A tyrosine on a surface helix, with aspartates close by, marks the binding site on this target, a PqqD family peptide modification chaperone from Pontixanthobacter. The binder is a nanobody, numbered sequentially along its chain. All structures and binding changes here are computed from modelled interfaces, and none is measured.

Target: MSAIRKASGEFIETDVDDETIIVSLASGELFSVKETGLAIWKLIDGSRDRGQLITALSAAYSVDETEIAYDIDAFLTDAARAGLLA

Starting nanobody: QVQLVETGGGLVQAGGSLRLSCVASGGDFEILRMGWFRQAPGKERDFVAGIIWSDGRTYYQDSVKGRFTISRDNAKNTVYLQMNSLKPEDTAVYYCKAKVRLLDNPGSLADVWGRGTLVTVSS

The tyrosine is target Y70, and the nanobody's CDR1, CDR2 and framework gather around it. Each candidate adds mutations to the incumbent, the best design so far, and is compared with it.

## Candidate 1: I52R, R101S

In CDR2, I52 packs against target Y70 and D73, while R101 in CDR3 sits near the like-charged target R81. Predicted affinity is far lower, and no reliable pose emerges. Any relief of repulsion may be outweighed by putting a long, charged side chain in a packing position.

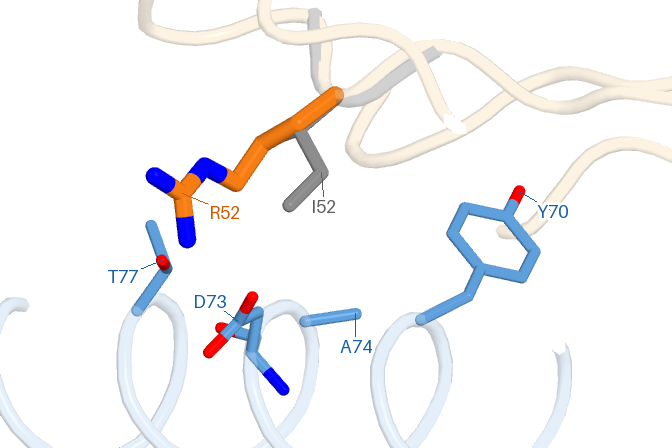
I52R on the incumbent's pose near target Y70 and D73, with the old side chain gray, the new one orange and the target blue. Here and below, any dashes link polar atoms that lie close in one sampled model; the text counts only contacts that most of the models share.

## Candidate 2: L32E, I52Y, R57D

L32 in CDR1 rests on target D78, and I52 on target Y70 and D73. R57 in CDR2 makes a salt bridge to target D73 and a hydrogen bond to T77. The candidate ranks far worse, with no dependable pose. Two new carboxylates would face aspartates, making repulsion a likely cause.

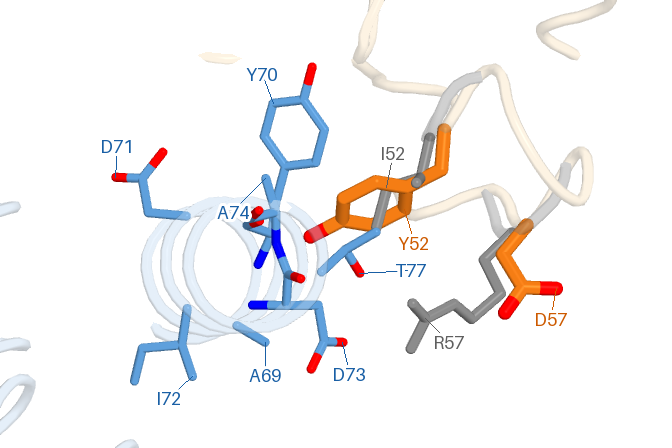
I52Y and R57D on the incumbent's pose near target Y70, D73 and T77.

## Candidate 3: G35Y, R57I, R101K

G35 in CDR1 grazes target Y70, R57 pairs with target D73, and R101 lies near target R81. A large predicted loss follows, and the placement is uncertain. Isoleucine cannot make the salt bridge, and tyrosine may not fit where glycine sat.

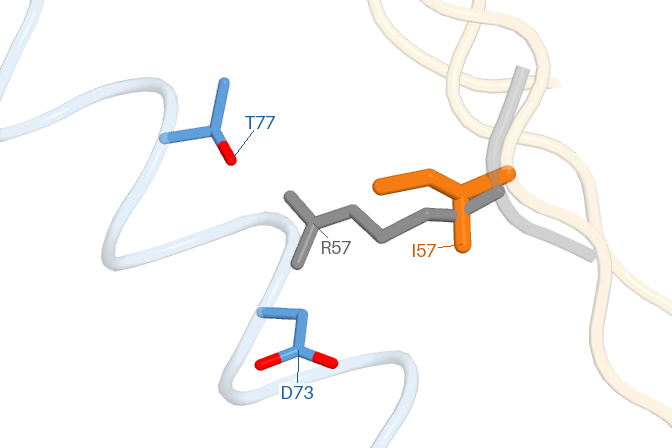
R57I on the incumbent's pose beside target D73 and T77.

## Candidate 4: R57D, Y59W

Both CDR2 residues grip target D73: R57 by charge, Y59 by a hydrogen bond. Y59 also lies against target A69 and Y70. This pair ranks far worse and yields no trustworthy complex. Reversing a charge and removing the hydroxyl probably undoes both links to the aspartate.

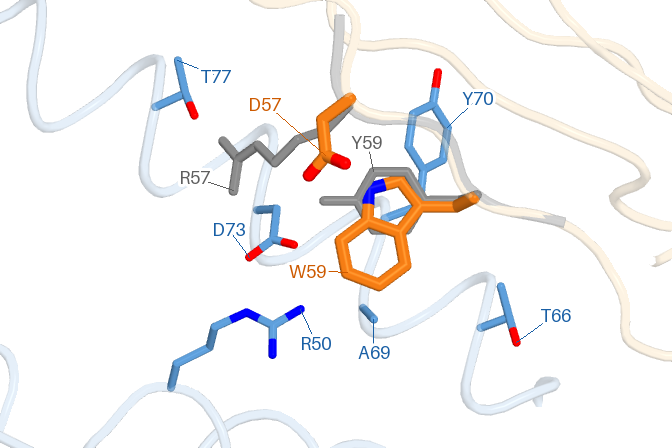
Y59W and R57D on the incumbent's pose near target A69, Y70 and D73.

## Candidate 5: I51L, Y59N

I51 in CDR2 only brushes target Y70, whereas Y59 spans target A69, Y70 and D73. Predicted affinity is much lower, with the pose unresolved. Asparagine can form hydrogen bonds but lacks tyrosine's reach and packing surface, which may explain the loss.

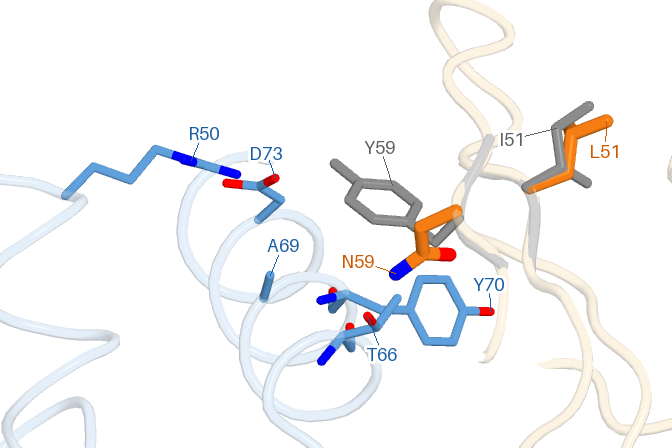
Y59N and I51L on the incumbent's pose near target A69, Y70 and D73.

## Candidate 6: R33P, G50D, I52E

R33 in CDR1 packs on target Y70 and A74 and forms a salt bridge with D78. G50 in CDR2 skims target Y70, and I52 leans on it. The predicted loss is large, and no convincing pose appears. Removing a positive charge while adding two negative ones probably suits this acidic helix poorly.

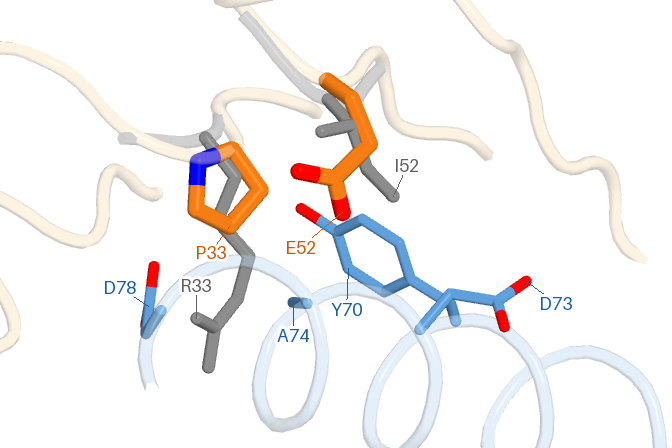
R33P and I52E on the incumbent's pose near target Y70, D73 and D78.

## Candidate 7: L102F, L103F

Neither CDR3 leucine has a lasting target contact. The candidate ranks better and becomes the incumbent. The phenylalanines make no steady contact either, but binder G107 gains a backbone hydrogen bond to the backbone of target L30. The rings may change how the loop sits, though their own contacts do not explain the gain.

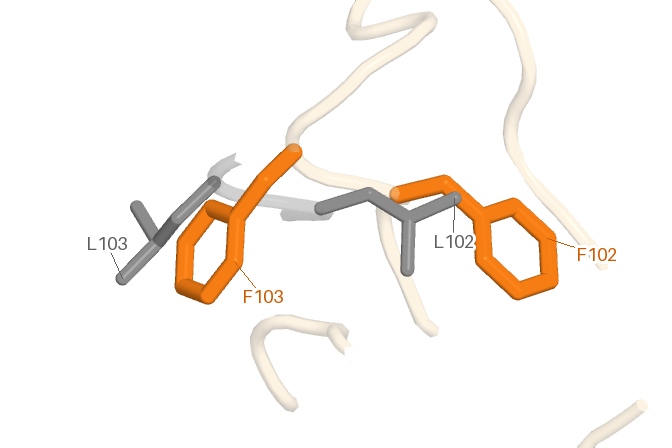
L102F and L103F, with no target residue near enough to draw.

## Candidate 8: L32Y, S108T, A110N

L32 now lightly touches target D78 and R81, while S108 and A110 in CDR3 have no steady partners. Predicted affinity is lower. Y32 packs on target D78, T108 grazes target S32, and N110 finds no partner. Binder R101 leaves target R81, but the G107 backbone bond also disappears, possibly costing more than these changes return.

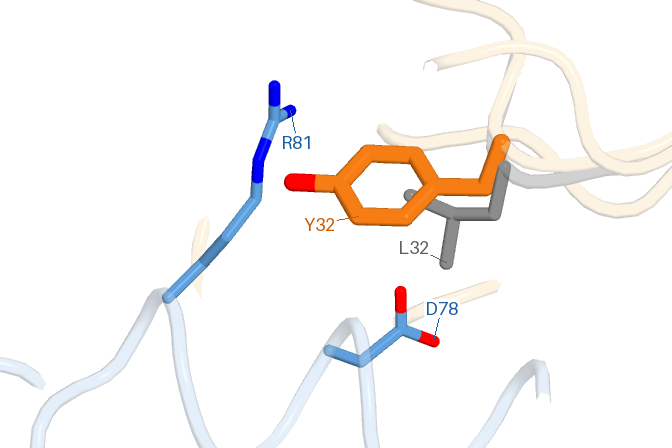
L32Y beside target D78 and R81.

## Candidate 9: L32F, Y59K

L32 sits at the fringe of target D78 and R81, and Y59 packs along the helix while bonding to target D73. The result is a large predicted loss without a settled pose. Lysine complements the aspartate's charge but probably cannot replace the ring's packing; F32 may also contribute.

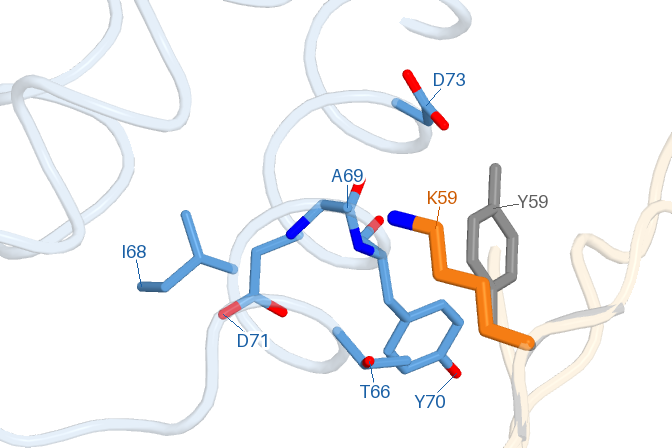
Y59K on the incumbent's pose near target A69, Y70 and D73.

## Candidate 10: R33L, G50Y, Y59K

In this incumbent, R33 pairs with target D71 and packs on Y70 and A74. G50 and Y59 also border target Y70. The candidate ranks far worse and cannot be placed reliably. It gives up a salt bridge and a well-packed ring, while Y50 may crowd the target's tyrosine.

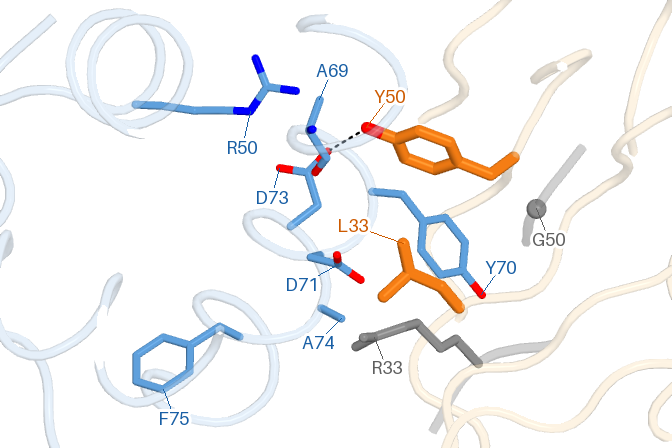
R33L and G50Y near target Y70, D71 and A74.

## Candidate 11: I52L, R101S, D104T

I52 packs on target Y70, D73 and A74. R101 pairs with target E29 but remains near R81, and D104 in CDR3 has no steady contact. Predicted affinity is higher, so all three mutations are carried forward.

The pose shifts. L52 keeps the same partners, S101 hydrogen-bonds to target D78, and T104 forms a backbone-to-backbone bond with target S32. Binder F102 now packs on target G37 and A74, and binder L32 also reaches A74. The G107 bond, R57's bond to target T77 and R33's packing on target A74 are lost.

Removing two charges may let CDR3 settle closer, though no single mutation can be credited. R101S also appeared in candidate 1, so its company or background evidently matters.

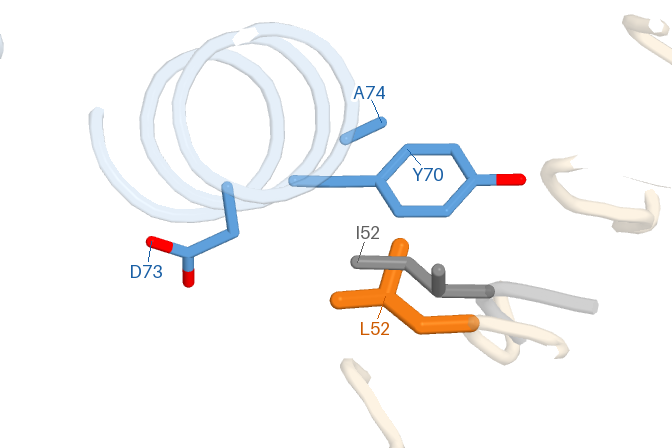
I52L beside target Y70, D73 and A74.

## Candidate 12: E30D, L32Y, G107N

E30 in CDR1 makes a salt bridge with target R81, L32 packs on target A74, T77 and D78, and G107 has no steady partner. This combination ranks far worse. None of the new residues holds a contact. Binder R33 trades target Y70 and D71 for A74 and D78, and binder K99 takes up D71. The shorter acid and bulkier ring may unseat CDR1.

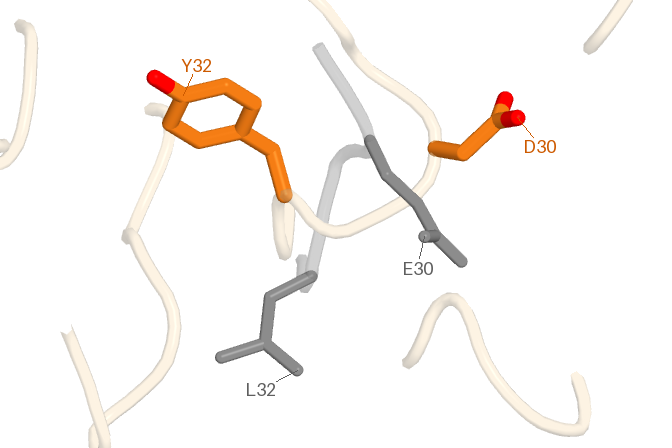
L32Y and E30D, with the old binder laid onto the new pose and no target residue near enough to draw.

## Candidate 13: L52I, F103L, T104E

L52 packs on target Y70, D73 and A74, and T104 bonds to the backbone of target S32. F103 now nestles in a largely hydrophobic pocket formed by target I22, F31, V33, W41, F75, D78, A79 and L84. Predicted affinity is far lower.

The pose moves, and although I52 keeps its partners, L103 and E104 have none. Binder S101 also loses its bond to target D78. The ring probably anchors CDR3, but the new charge at 104 could share the blame.

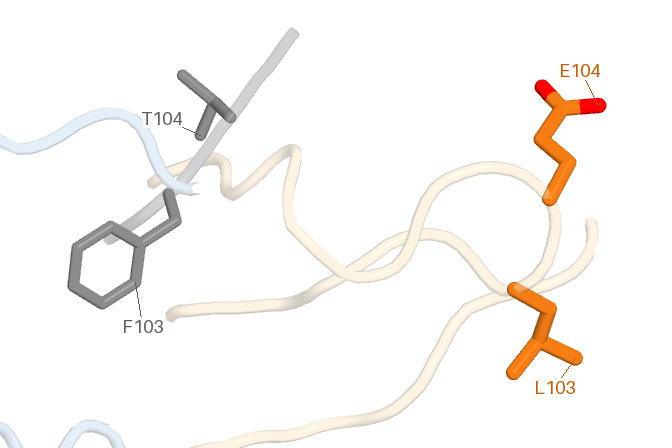
F103L and T104E, with the old binder laid onto the new pose and no target residue near enough to draw.

## Candidate 14: L32Y, G107N

L32 lies on target A74, T77 and D78, while G107 makes no lasting contact. The predicted loss is large. Neither replacement engages the target, although binder R33 gains packing on target A74 and framework F47 on target T66. Since E30 is retained, candidate 12's loss need not depend on E30D.

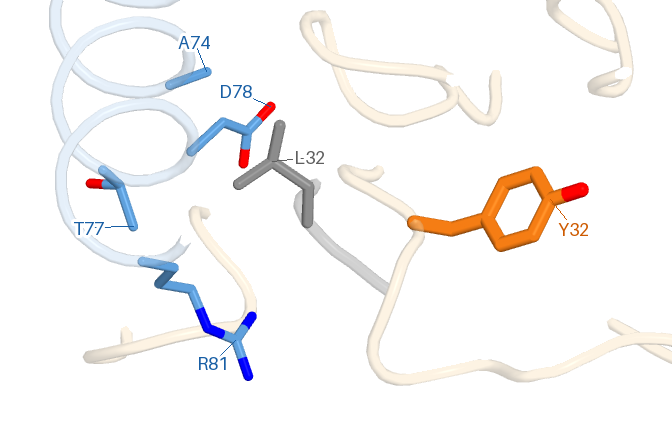
L32Y near target A74, T77, D78 and R81.

## Candidate 15: D28T, L32Y

D28 in CDR1 has no steady partner, and L32 covers target A74, T77 and D78. The pair ranks far worse. T28 stays free, while Y32 packs on target D78 and R81, leaving A74 and T77. Tyrosine here has accompanied a loss each time, suggesting that leucine fits this spot better.

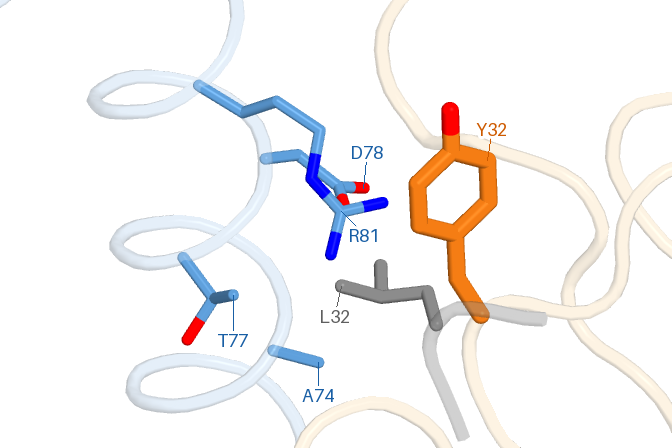
L32Y among target A74, T77, D78 and R81.

## Candidate 16: L32W, Y59F, S101G

L32 packs against the helix, Y59 packs and bonds to target D73, and S101 bonds to target D78. Predicted affinity is much lower, with no credible pose. Two hydroxyls serving aspartates vanish as position 32 grows, and any of these changes could be responsible.

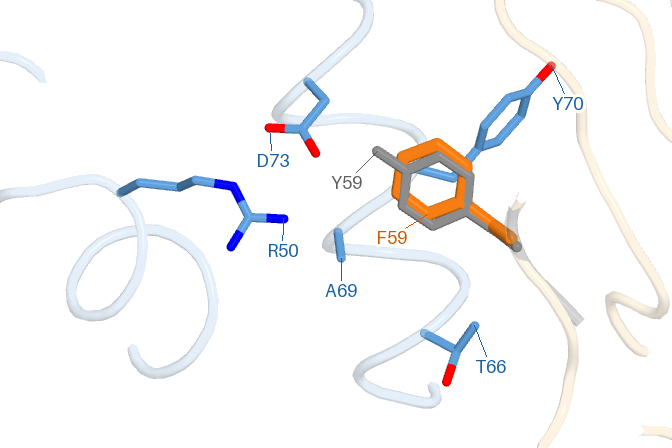
Y59F near target A69, Y70 and D73.

## Candidate 17: D28T, L109P, A110N

D28 in CDR1 and L109 and A110 in CDR3 all lack steady target contacts. There is a predicted gain, and this candidate becomes the incumbent.

N110 packs on target K34 and hydrogen-bonds to E35, and binder R33 regains target A74. T28 and P109 have no steady partners. N110 found none in candidate 8, so the shifted pose or a loop stiffened by proline may be what brings it within reach. D28T's presence here also points to L32Y as the likelier problem in candidate 15.

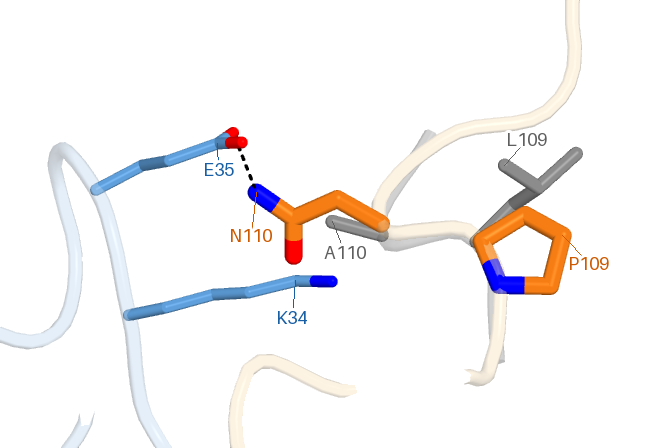
A110N and L109P near target K34 and E35.

## Candidate 18: L52V, Y59R, S108G

L52 and Y59 both pack on target Y70 and D73, with Y59 also bonding to D73. S108 now has a hydrogen bond to target K34 involving the backbone. The candidate ranks far worse, its pose indeterminate. Valine and arginine probably pack less well, and glycine may loosen CDR3.

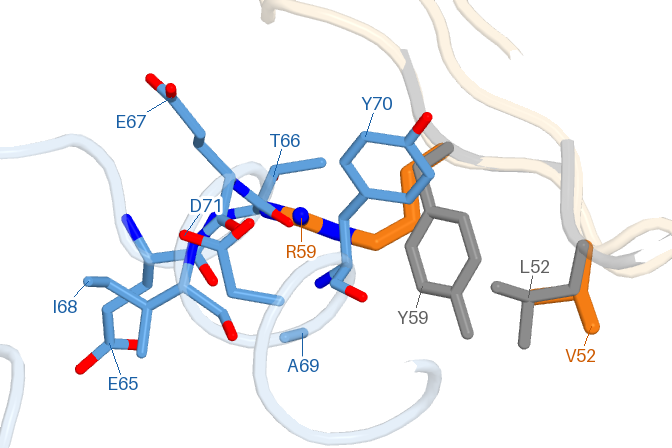
Y59R and L52V on the incumbent's pose near target T66, A69 and Y70.

## Candidate 19: G50L, L52K, S101N

G50 just reaches target Y70, L52 packs against it, and S101 bonds to target D78. A large predicted loss results, with no reliable complex. Added bulk and charge beside the target's tyrosine are plausible causes, though N101 may matter too.

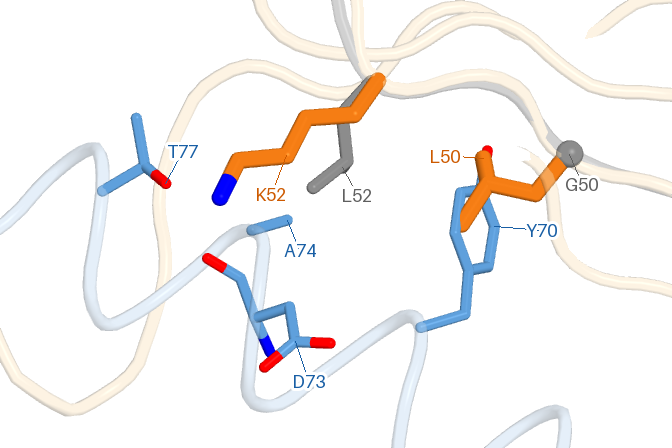
L52K and G50L on the incumbent's pose near target Y70, D73 and A74.

## What the predictions favor

Candidate 17 is the best design overall. It ranks far better than the start, with a confidently predicted interface, and carries D28T, I52L, R101S, L102F, L103F, D104T, L109P and A110N.

Final nanobody: QVQLVETGGGLVQAGGSLRLSCVASGGTFEILRMGWFRQAPGKERDFVAGILWSDGRTYYQDSVKGRFTISRDNAKNTVYLQMNSLKPEDTAVYYCKAKVSFFTNPGSPNDVWGRGTLVTVSS

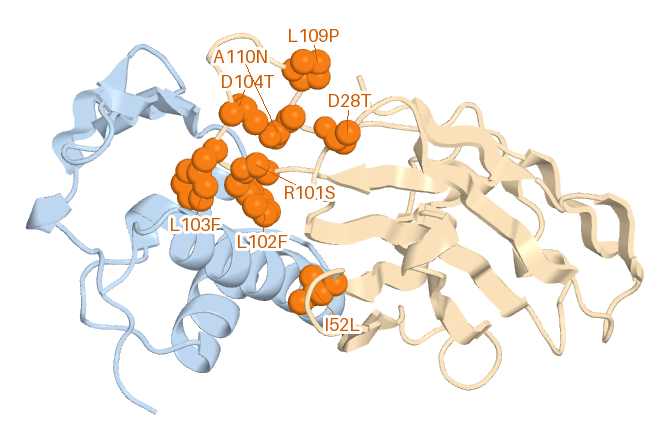
The final complex, with the target pale blue, the binder pale orange and side chains that differ from the start as orange spheres.

Along the target's acidic helix, the predictions favor keeping the original chemistry. Binder R33 and R57 pair with target D71 and D73, and binder E30 with target R81. Target Y70 is enclosed by binder F47, an aliphatic residue at 52, and Y59, whose hydroxyl can also serve target D73.

The predicted gains all involve CDR3. It favors phenylalanine at 103 for the hydrophobic pocket and at 102 against target G37, A74 and F75. Small, neutral polar residues complete the interface: S101 bonds to target D78, T104 through its backbone to target S32, and N110 to target E35.

Because mutations come in groups, the cautions are inferences. The predictions argue against new acids facing the target's aspartates, aromatics at binder position 32, charge at 52, enlarging G50, and replacing R33, R57 or Y59.